# Editing a helical minibinder against a DUF3630 protein

The target is a DUF3630 domain-containing protein from Acidobacteriota, and the sequence shown may be a single domain of it. The binding site is a surface of β-strands with an adjoining loop.

Target sequence: MTISLSLDEHQNLVSRLTDDQTETTASAADAPEALAALSEALDALEQDGFGECFWSQASGEYRWVFRRLDGRVRLAVLWCASVAVGFQHVYWGEAELEPWVSALRAEIASVQIPLPH

Starting binder, 94 residues long: SREEAEEESLRLQQALDALLLRLFMTDDEEEKRRIYREIIELARRALRLAEAGYRDEELVNWFIQAFQNIKKFASPDFRELLRELKSIIERMRQ

Predicted starting complex, target first:
Amino acid sequence: MTISLSLDEHQNLVSRLTDDQTETTASAADAPEALAALSEALDALEQDGFGECFWSQASGEYRWVFRRLDGRVRLAVLWCASVAVGFQHVYWGEAELEPWVSALRAEIASVQIPLPH
Amino acid sequence: SREEAEEESLRLQQALDALLLRLFMTDDEEEKRRIYREIIELARRALRLAEAGYRDEELVNWFIQAFQNIKKFASPDFRELLRELKSIIERMRQ
């Protein structure tokens, strides 16, 4: 499972999760808030073995769920367009904890958010 | 009725969401087995809706995705249950 982060043409934060045969995206409208939320979830994952955050956008929200299991991280990405329906589990993945978290923190640090000037 | 079918579809989506999260979070193999059986029962309910003429395309897609995610983590001990779930989902798509 690999992950990359980038900004799209509308300055939305876009994640791409790729494994052997699947590619899944999730996005957030407020990139600074989403990066901070993801970083806090990773902190909780490393400290407590469980992390969670939400990425909001106009049509709904994504939920990230991280859990630590025997030196590995398990990730679920969920999508919700309406609380009345609930969250669709759009991606599950697993990787070695330390290399994967390190790679994701590097991706977080690499995102260049334009400042208003 | 159409209204009752729509309410059932929503109940099934909510129940599937909750069961999948519980499945994702548990390390207890007996709990996993119980959850797989509950998901199979939800799939049978969704199939009955489809057979009655009330197939909900979004609900079907949720089950397809759930199966793809579950099989990534399922141990070989659950092979029979996963085969059954797959069969129900295939019939639901018909």

All structures are computed rather than measured, and every effect reflects how a prediction rates the modelled interface. Each candidate is made from, and compared with, the current lead, meaning the best design so far. Edits are always in the binder, and target residues are marked as such.

## Leu20→Phe + Asn69→Ile

Q: How does Leu20→Phe in helix 1 fare alongside Asn69→Ile in helix 3?

A: The candidate comes out far behind the starting design in the prediction. Phe20 touches target His89 and Trp92, as leucine does. Ile69 cannot make asparagine's hydrogen bonds to the backbone of those residues, and binder Asp17 loses its hydrogen bonds too. These losses may explain the drop, though the bulkier ring could contribute.

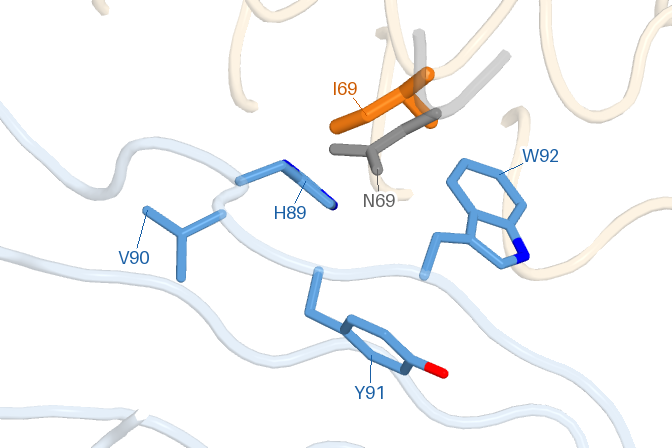
Asn69→Ile beside target His89, Tyr91 and Trp92, with the old side chain gray, the new one orange and target residues blue. Throughout, dashed lines are the polar contacts of just the one model drawn; some don't hold up in repeat predictions, and the text doesn't count them.

## Gln13→Leu + Asp17→Ser

Q: What follows from Gln13→Leu + Asp17→Ser, both in helix 1?

A: The pair is predicted to be beneficial, and this candidate becomes the current lead. Ser17 keeps the hydrogen bonds with target Phe87 and His89 but no longer packs against that phenylalanine. Leu13 only grazes target Val85, where glutamine rests, and Gln88. A small neutral side chain seems sufficient at position 17, but the contacts do not clearly explain the gain.

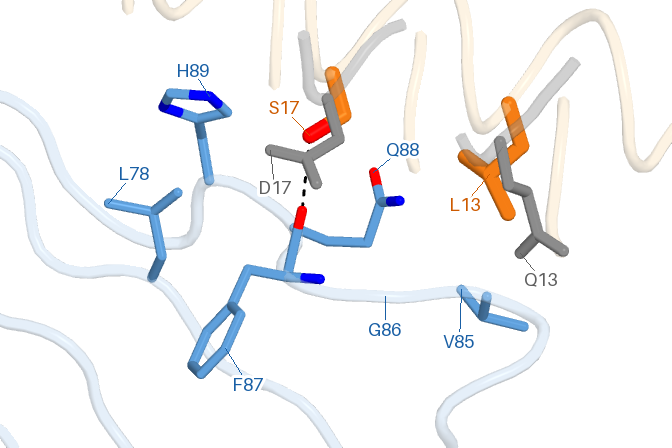
Asp17→Ser and Gln13→Leu near target Val85, Phe87, Gln88 and His89.

## Leu20→Trp + Phe24→Tyr

Q: What do Leu20→Trp + Phe24→Tyr do, further along helix 1?

A: The calculation strongly disfavors them. Trp20 still meets target His89 and Trp92, and Tyr24 adds hydrogen bonds to the target backbone at Val65, Arg74 and Leu75. However, binder Ser17 and Gln65 lose hydrogen bonds with target His89 and Val90, respectively. The added bulk may shift the helices, making new bonds at the expense of existing ones.

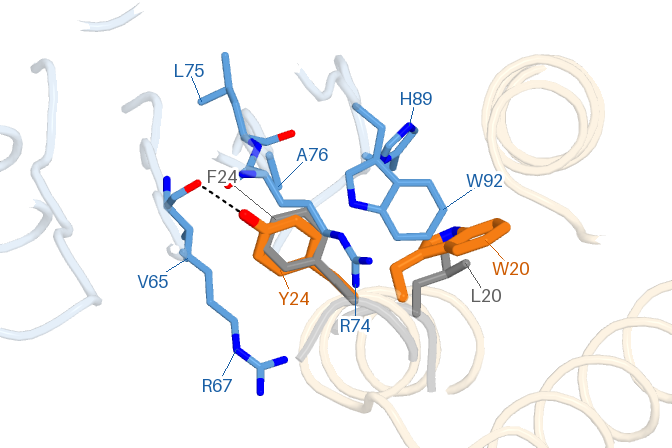
Phe24→Tyr and Leu20→Trp among target Val65, Arg74, Leu75, His89 and Trp92.

## Leu13→Asn + Leu20→Gln

Q: What happens when Leu13→Asn + Leu20→Gln put amides on helix 1?

A: The change is predicted to be neutral, so the current lead stays. Asn13 replaces a glancing contact with a hydrogen bond to target Gln88. Gln20 remains against target His89 but gives up leucine's contact with Trp92. The effects may cancel, or both may be small.

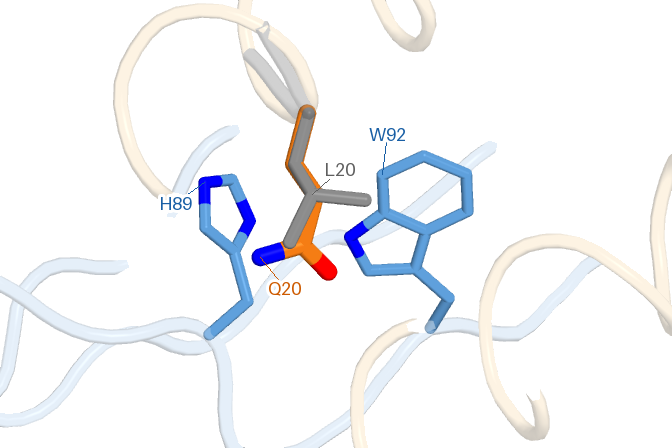
Leu20→Gln beside target His89 and Trp92.

## Leu20→Tyr + Phe73→Leu

Q: How does the binder respond to Leu20→Tyr with Phe73→Leu in helix 3?

A: It falls far behind in the prediction. No reliable placement on the target emerges, so the new contacts are unknown. In the current lead, Leu20 and Phe73 both lie against target Trp92, and Phe73 also covers target Arg74, Gly93 and Glu94. Reshaping both may spoil the fit around the tryptophan.

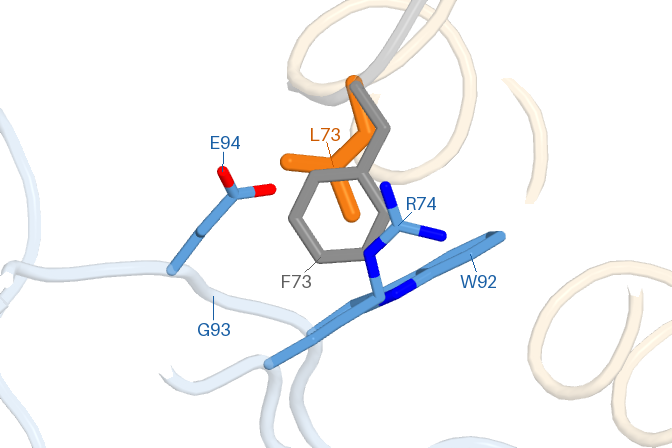
Phe73→Leu with target Arg74, Trp92, Gly93 and Glu94.

## Leu20→Gln + Gln68→Arg

Q: What does Leu20→Gln do when paired with Gln68→Arg in helix 3?

A: This candidate comes out ahead in the prediction, and both edits join Leu13 and Ser17 in the current lead. Gln20 again keeps target His89 and lets go of Trp92. Neither residue at position 68 touches the target steadily, so the contacts leave the gain unexplained. Arginine might act through overall charge or helix stability, but neither edit is tested alone.

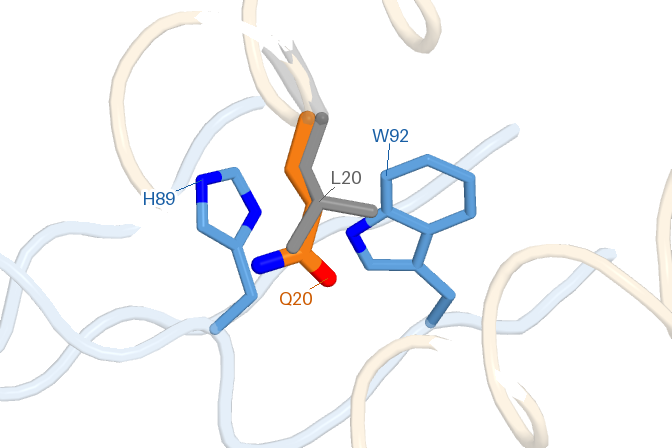
Leu20→Gln next to target His89 and Trp92.

## Gln20→His + Lys72→Asn

Q: What is the effect of Gln20→His with Lys72→Asn in helix 3?

A: Together they are expected to hurt badly. His20 reaches target Trp92 as well as His89. Asn72, however, has no lasting contact, whereas lysine forms a salt bridge with target Asp19 and a hydrogen bond to the backbone of target Trp92. Losing lysine's reach and charge is a plausible cause.

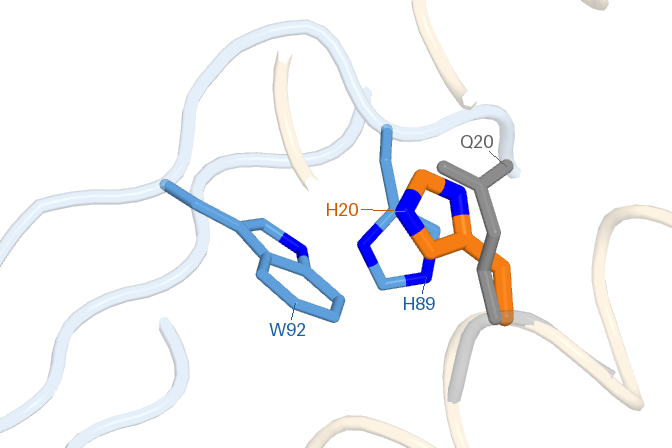
Gln20→His beside target His89 and Trp92.

## Gln20→Glu + Trp62→Arg

Q: How do the charges introduced by Gln20→Glu + Trp62→Arg fare?

A: They are predicted to be strongly deleterious. Glu20 stays against target His89. Trp62, in helix 3, spans target Val85, Phe87 and Gln88, while arginine meets only the last. A charge may suit this partly nonpolar patch poorly, and the glutamate may carry its own cost.

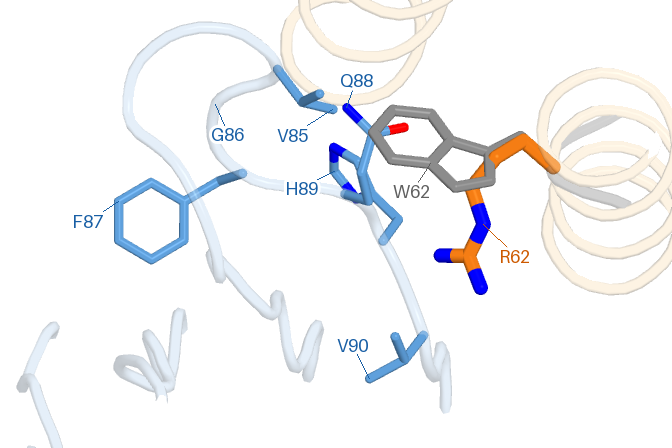
Trp62→Arg near target Val85, Phe87 and Gln88.

## Leu21→Ile + Leu23→Ile

Q: What comes of Leu21→Ile + Leu23→Ile in helix 1?

A: The prediction puts this candidate far behind. Position 21 still touches target His89 and position 23 target Trp92, so the contacts offer no explanation. Isoleucine branches closer to the backbone and is generally less comfortable in a helix than leucine, which may matter here.

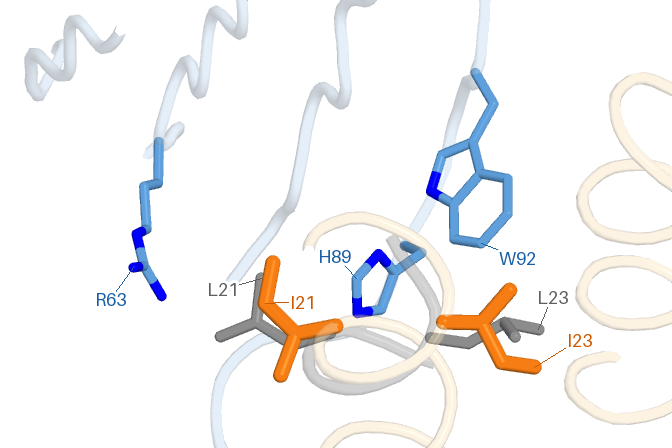
Leu21→Ile and Leu23→Ile with target Arg63, His89 and Trp92.

## Trp62→Tyr + Asp77→Gln

Q: How does Trp62→Tyr fare with Asp77→Gln in a binder loop?

A: The candidate comes out about level in the prediction and is not kept. Position 77 has no stable target contact either way. Like arginine, Tyr62 retains target Gln88 and loses Val85 and Phe87. Those lost contacts alone therefore seem unlikely to explain the drop with Glu20 and Arg62, and an uncharged ring may be enough here.

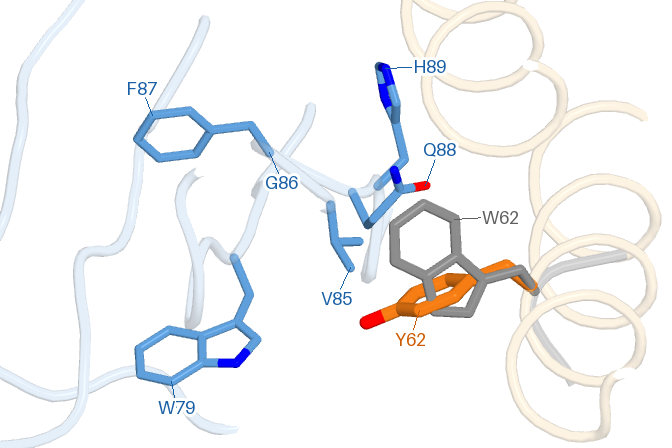
Trp62→Tyr near target Val85, Phe87 and Gln88.

## Gln14→Asn + Ser17→Gln

Q: What results from Gln14→Asn + Ser17→Gln, where helix 1 faces the target loop?

A: The calculation disfavors the pair. The shorter Asn14 loses the hydrogen bond to the backbone of target Ala84. The longer Gln17 leans on target Gln88 and keeps the bond with His89, but loses the one to the Phe87 backbone. Side-chain length probably matters for meeting these backbone groups.

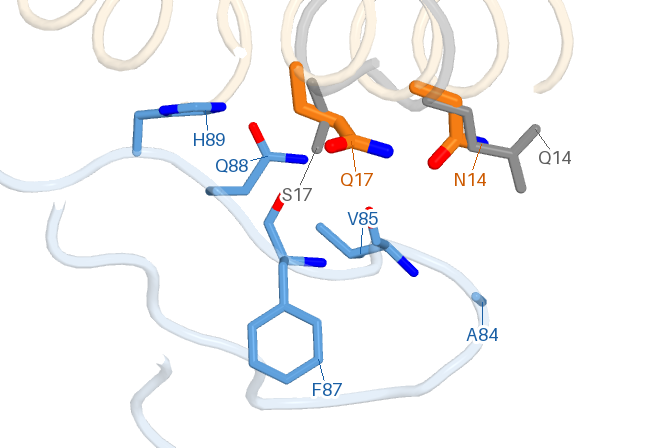
Ser17→Gln and Gln14→Asn along target Ala84, Phe87, Gln88 and His89.

## Gln14→Ile + Phe73→Met

Q: Where does Gln14→Ile + Phe73→Met leave the design?

A: It comes out behind in the prediction. Ile14 trades the hydrogen bond to target Ala84 for nonpolar contact with Val85. Met73 keeps target Arg74, Trp92 and Gly93 but misses Glu94. Either the missing bond or the loss of a broad, rigid ring could be responsible.

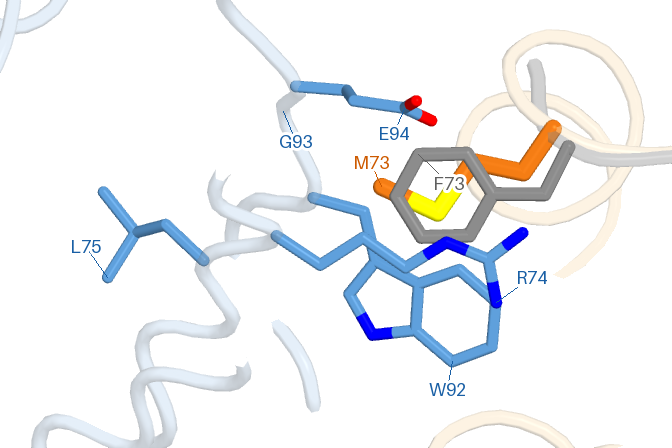
Phe73→Met beside target Arg74, Trp92, Gly93 and Glu94.

## Gln20→Leu + Phe73→Val

Q: What happens when the reversal Gln20→Leu accompanies Phe73→Val?

A: The combination is expected to hurt. Leu20 regains target Trp92, while the small Val73 holds target Arg74 and Trp92 but loses Gly93 and Glu94. Reduced coverage is a possible cause, although this candidate also undoes part of an earlier favored pair.

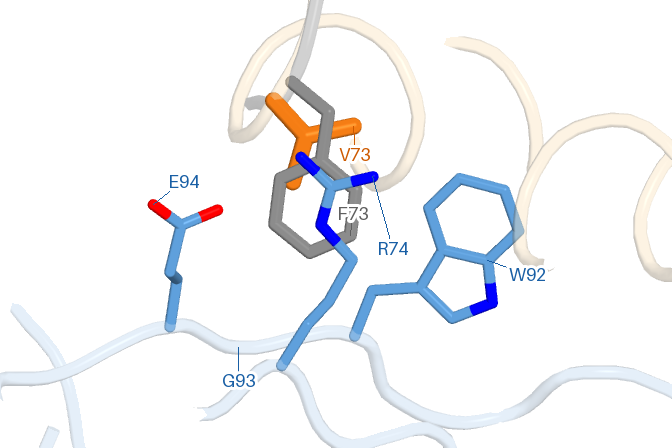
Phe73→Val with target Arg74, Trp92, Gly93 and Glu94.

## Phe24→Glu + Asp27→Pro

Q: What does Phe24→Glu do together with Asp27→Pro in the loop after helix 1?

A: The edits are predicted to be strongly deleterious. The binder's position becomes uncertain, so only the old contacts offer clues. Phe24 nestles among target Val65, Arg67, Arg74, Leu75, Ala76 and Trp92, and Asp27 forms a salt bridge with target Arg67. Glutamate probably suits that largely nonpolar pocket poorly, and proline cannot supply the bridge.

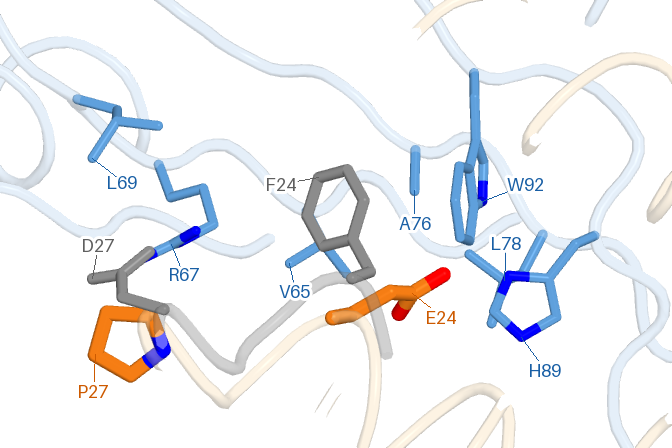
Phe24→Glu and Asp27→Pro, overlaid on the current lead's pose, near target Val65, Arg67, Ala76 and Trp92.

## Gln20→Glu + Met25→Lys

Q: How does Gln20→Glu + Met25→Lys in helix 1 compare with the current lead?

A: It is disfavored by the calculation. Glu20 keeps its contact with target His89. Lys25 lies against target Phe50, as methionine does, and makes a backbone hydrogen bond with target Arg67, but it brings positive charge near target Arg63. Repulsion may contribute, though it cannot be separated from the glutamate's effect.

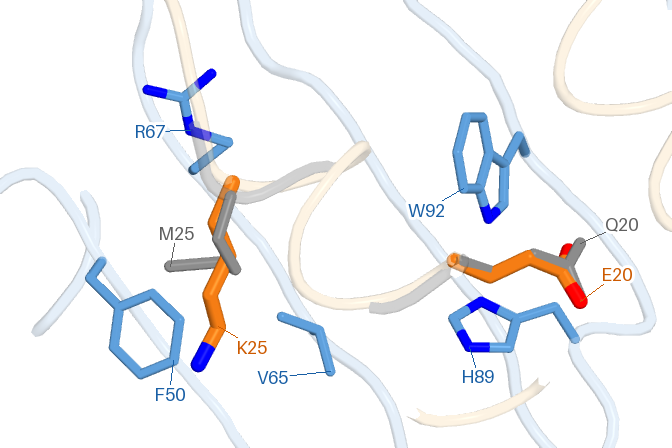
Met25→Lys and Gln20→Glu with target Phe50, Arg67 and His89.

## Leu13→Gln + Phe73→Arg

Q: What is the outcome of Leu13→Gln + Phe73→Arg?

A: The candidate lands far behind in the prediction. Position 13 touches target Val85 either way. Arg73 keeps target Trp92, loses Gly93 and Glu94, and sits against the similarly charged Arg74. Repulsion and reduced coverage plausibly outweigh a new salt bridge between binder Asp27 and target Arg74.

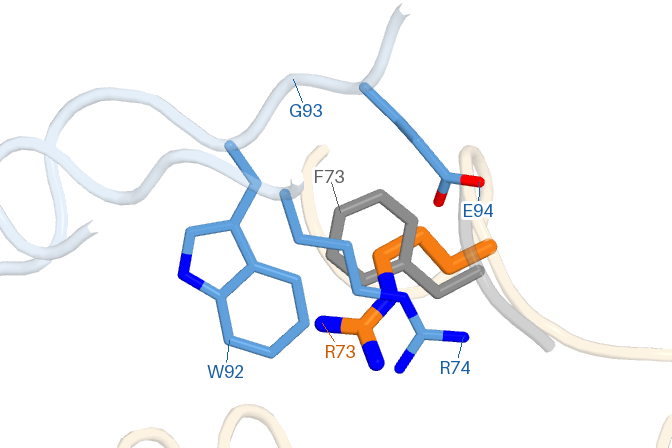
Phe73→Arg beside target Arg74, Trp92, Gly93 and Glu94.

## Leu10→Val + Leu23→Trp

Q: What do Leu10→Val + Leu23→Trp, far apart on helix 1, do?

A: They are expected to hurt. Val10 loses leucine's contact with target Val85 and only brushes Ala84. Trp23 stays on target Trp92, while binder Asn69 loses its hydrogen bond to the backbone of target His89. Shorter reach at one site or crowding at the other could account for the result.

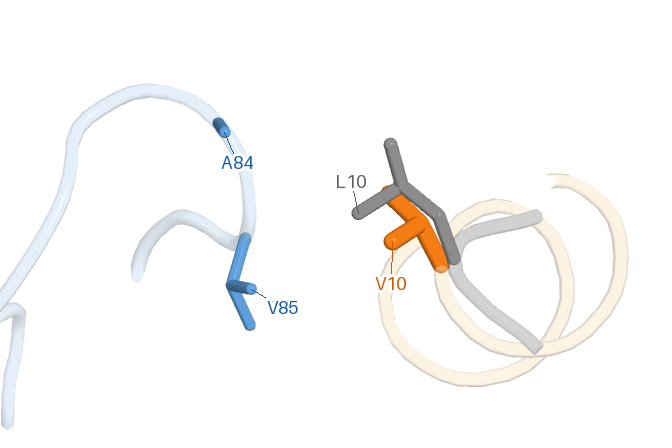
Leu10→Val near target Ala84 and Val85.

## Leu21→Phe + Phe24→Met

Q: What happens when Leu21→Phe + Phe24→Met move a ring along helix 1?

A: The move is predicted to be deleterious. Phe21 keeps target His89 and adds Arg63 and Val65. Met24 retains target Arg74, Ala76 and Trp92 but no longer packs against Val65, Arg67 or Leu75. Extra contact nearby apparently does not compensate for a less completely filled pocket.

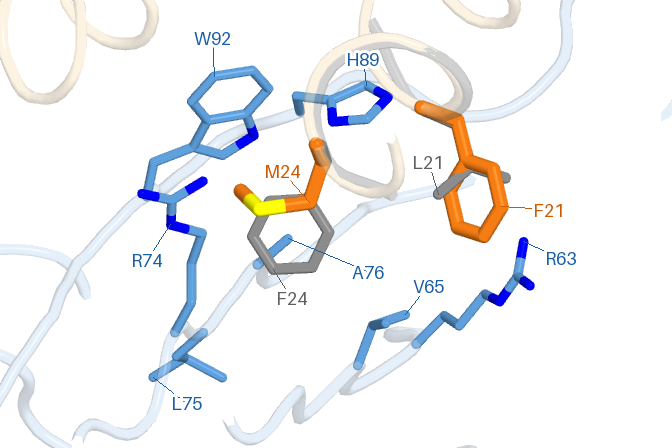
Phe24→Met and Leu21→Phe among target Arg63, Val65, Ala76, His89 and Trp92.

## What this target wants from a binder

The best design overall carries Gln13→Leu + Asp17→Ser + Leu20→Gln + Gln68→Arg. It comes out ahead of the start in the prediction, and its interface is modelled with confidence.

Final sequence: SREEAEEESLRLLQALSALQLRLFMTDDEEEKRRIYREIIELARRALRLAEAGYRDEELVNWFIQAFRNIKKFASPDFRELLRELKSIIERMRQ

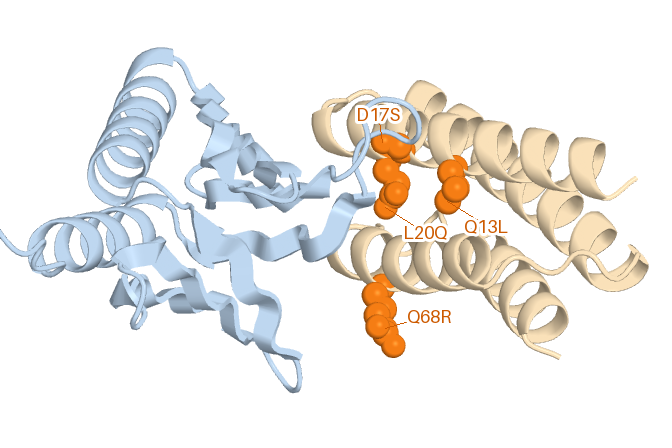
The whole final complex, with the target pale blue, the binder pale orange and side chains that differ from the start as orange spheres.

Because the edits come in pairs, preferences at single positions are inferences. The predictions favor a nonpolar cluster around target Trp92, made of binder Phe24 and Phe73 with Leu23 and Ile70. They also favor polar side chains sized to meet the target backbone, namely binder Gln14, Ser17 and Asn69. The favored designs keep the salt bridges from binder Lys72 to target Asp19 and from binder Asp27 to target Arg67.

Elsewhere on the binder, the calculation favors leucine at 10 and 21, methionine at 25, and glutamine at 20 when paired with Arg68. Position 13 appears tolerant, and position 62 seems to accept tryptophan or tyrosine.

The predictions argue against rings or negative charge at binder position 20, isoleucine at 21 and 23 together, and replacing Phe24 or Phe73. They also disfavor candidates that add positive charge beside target Arg63 or Arg74.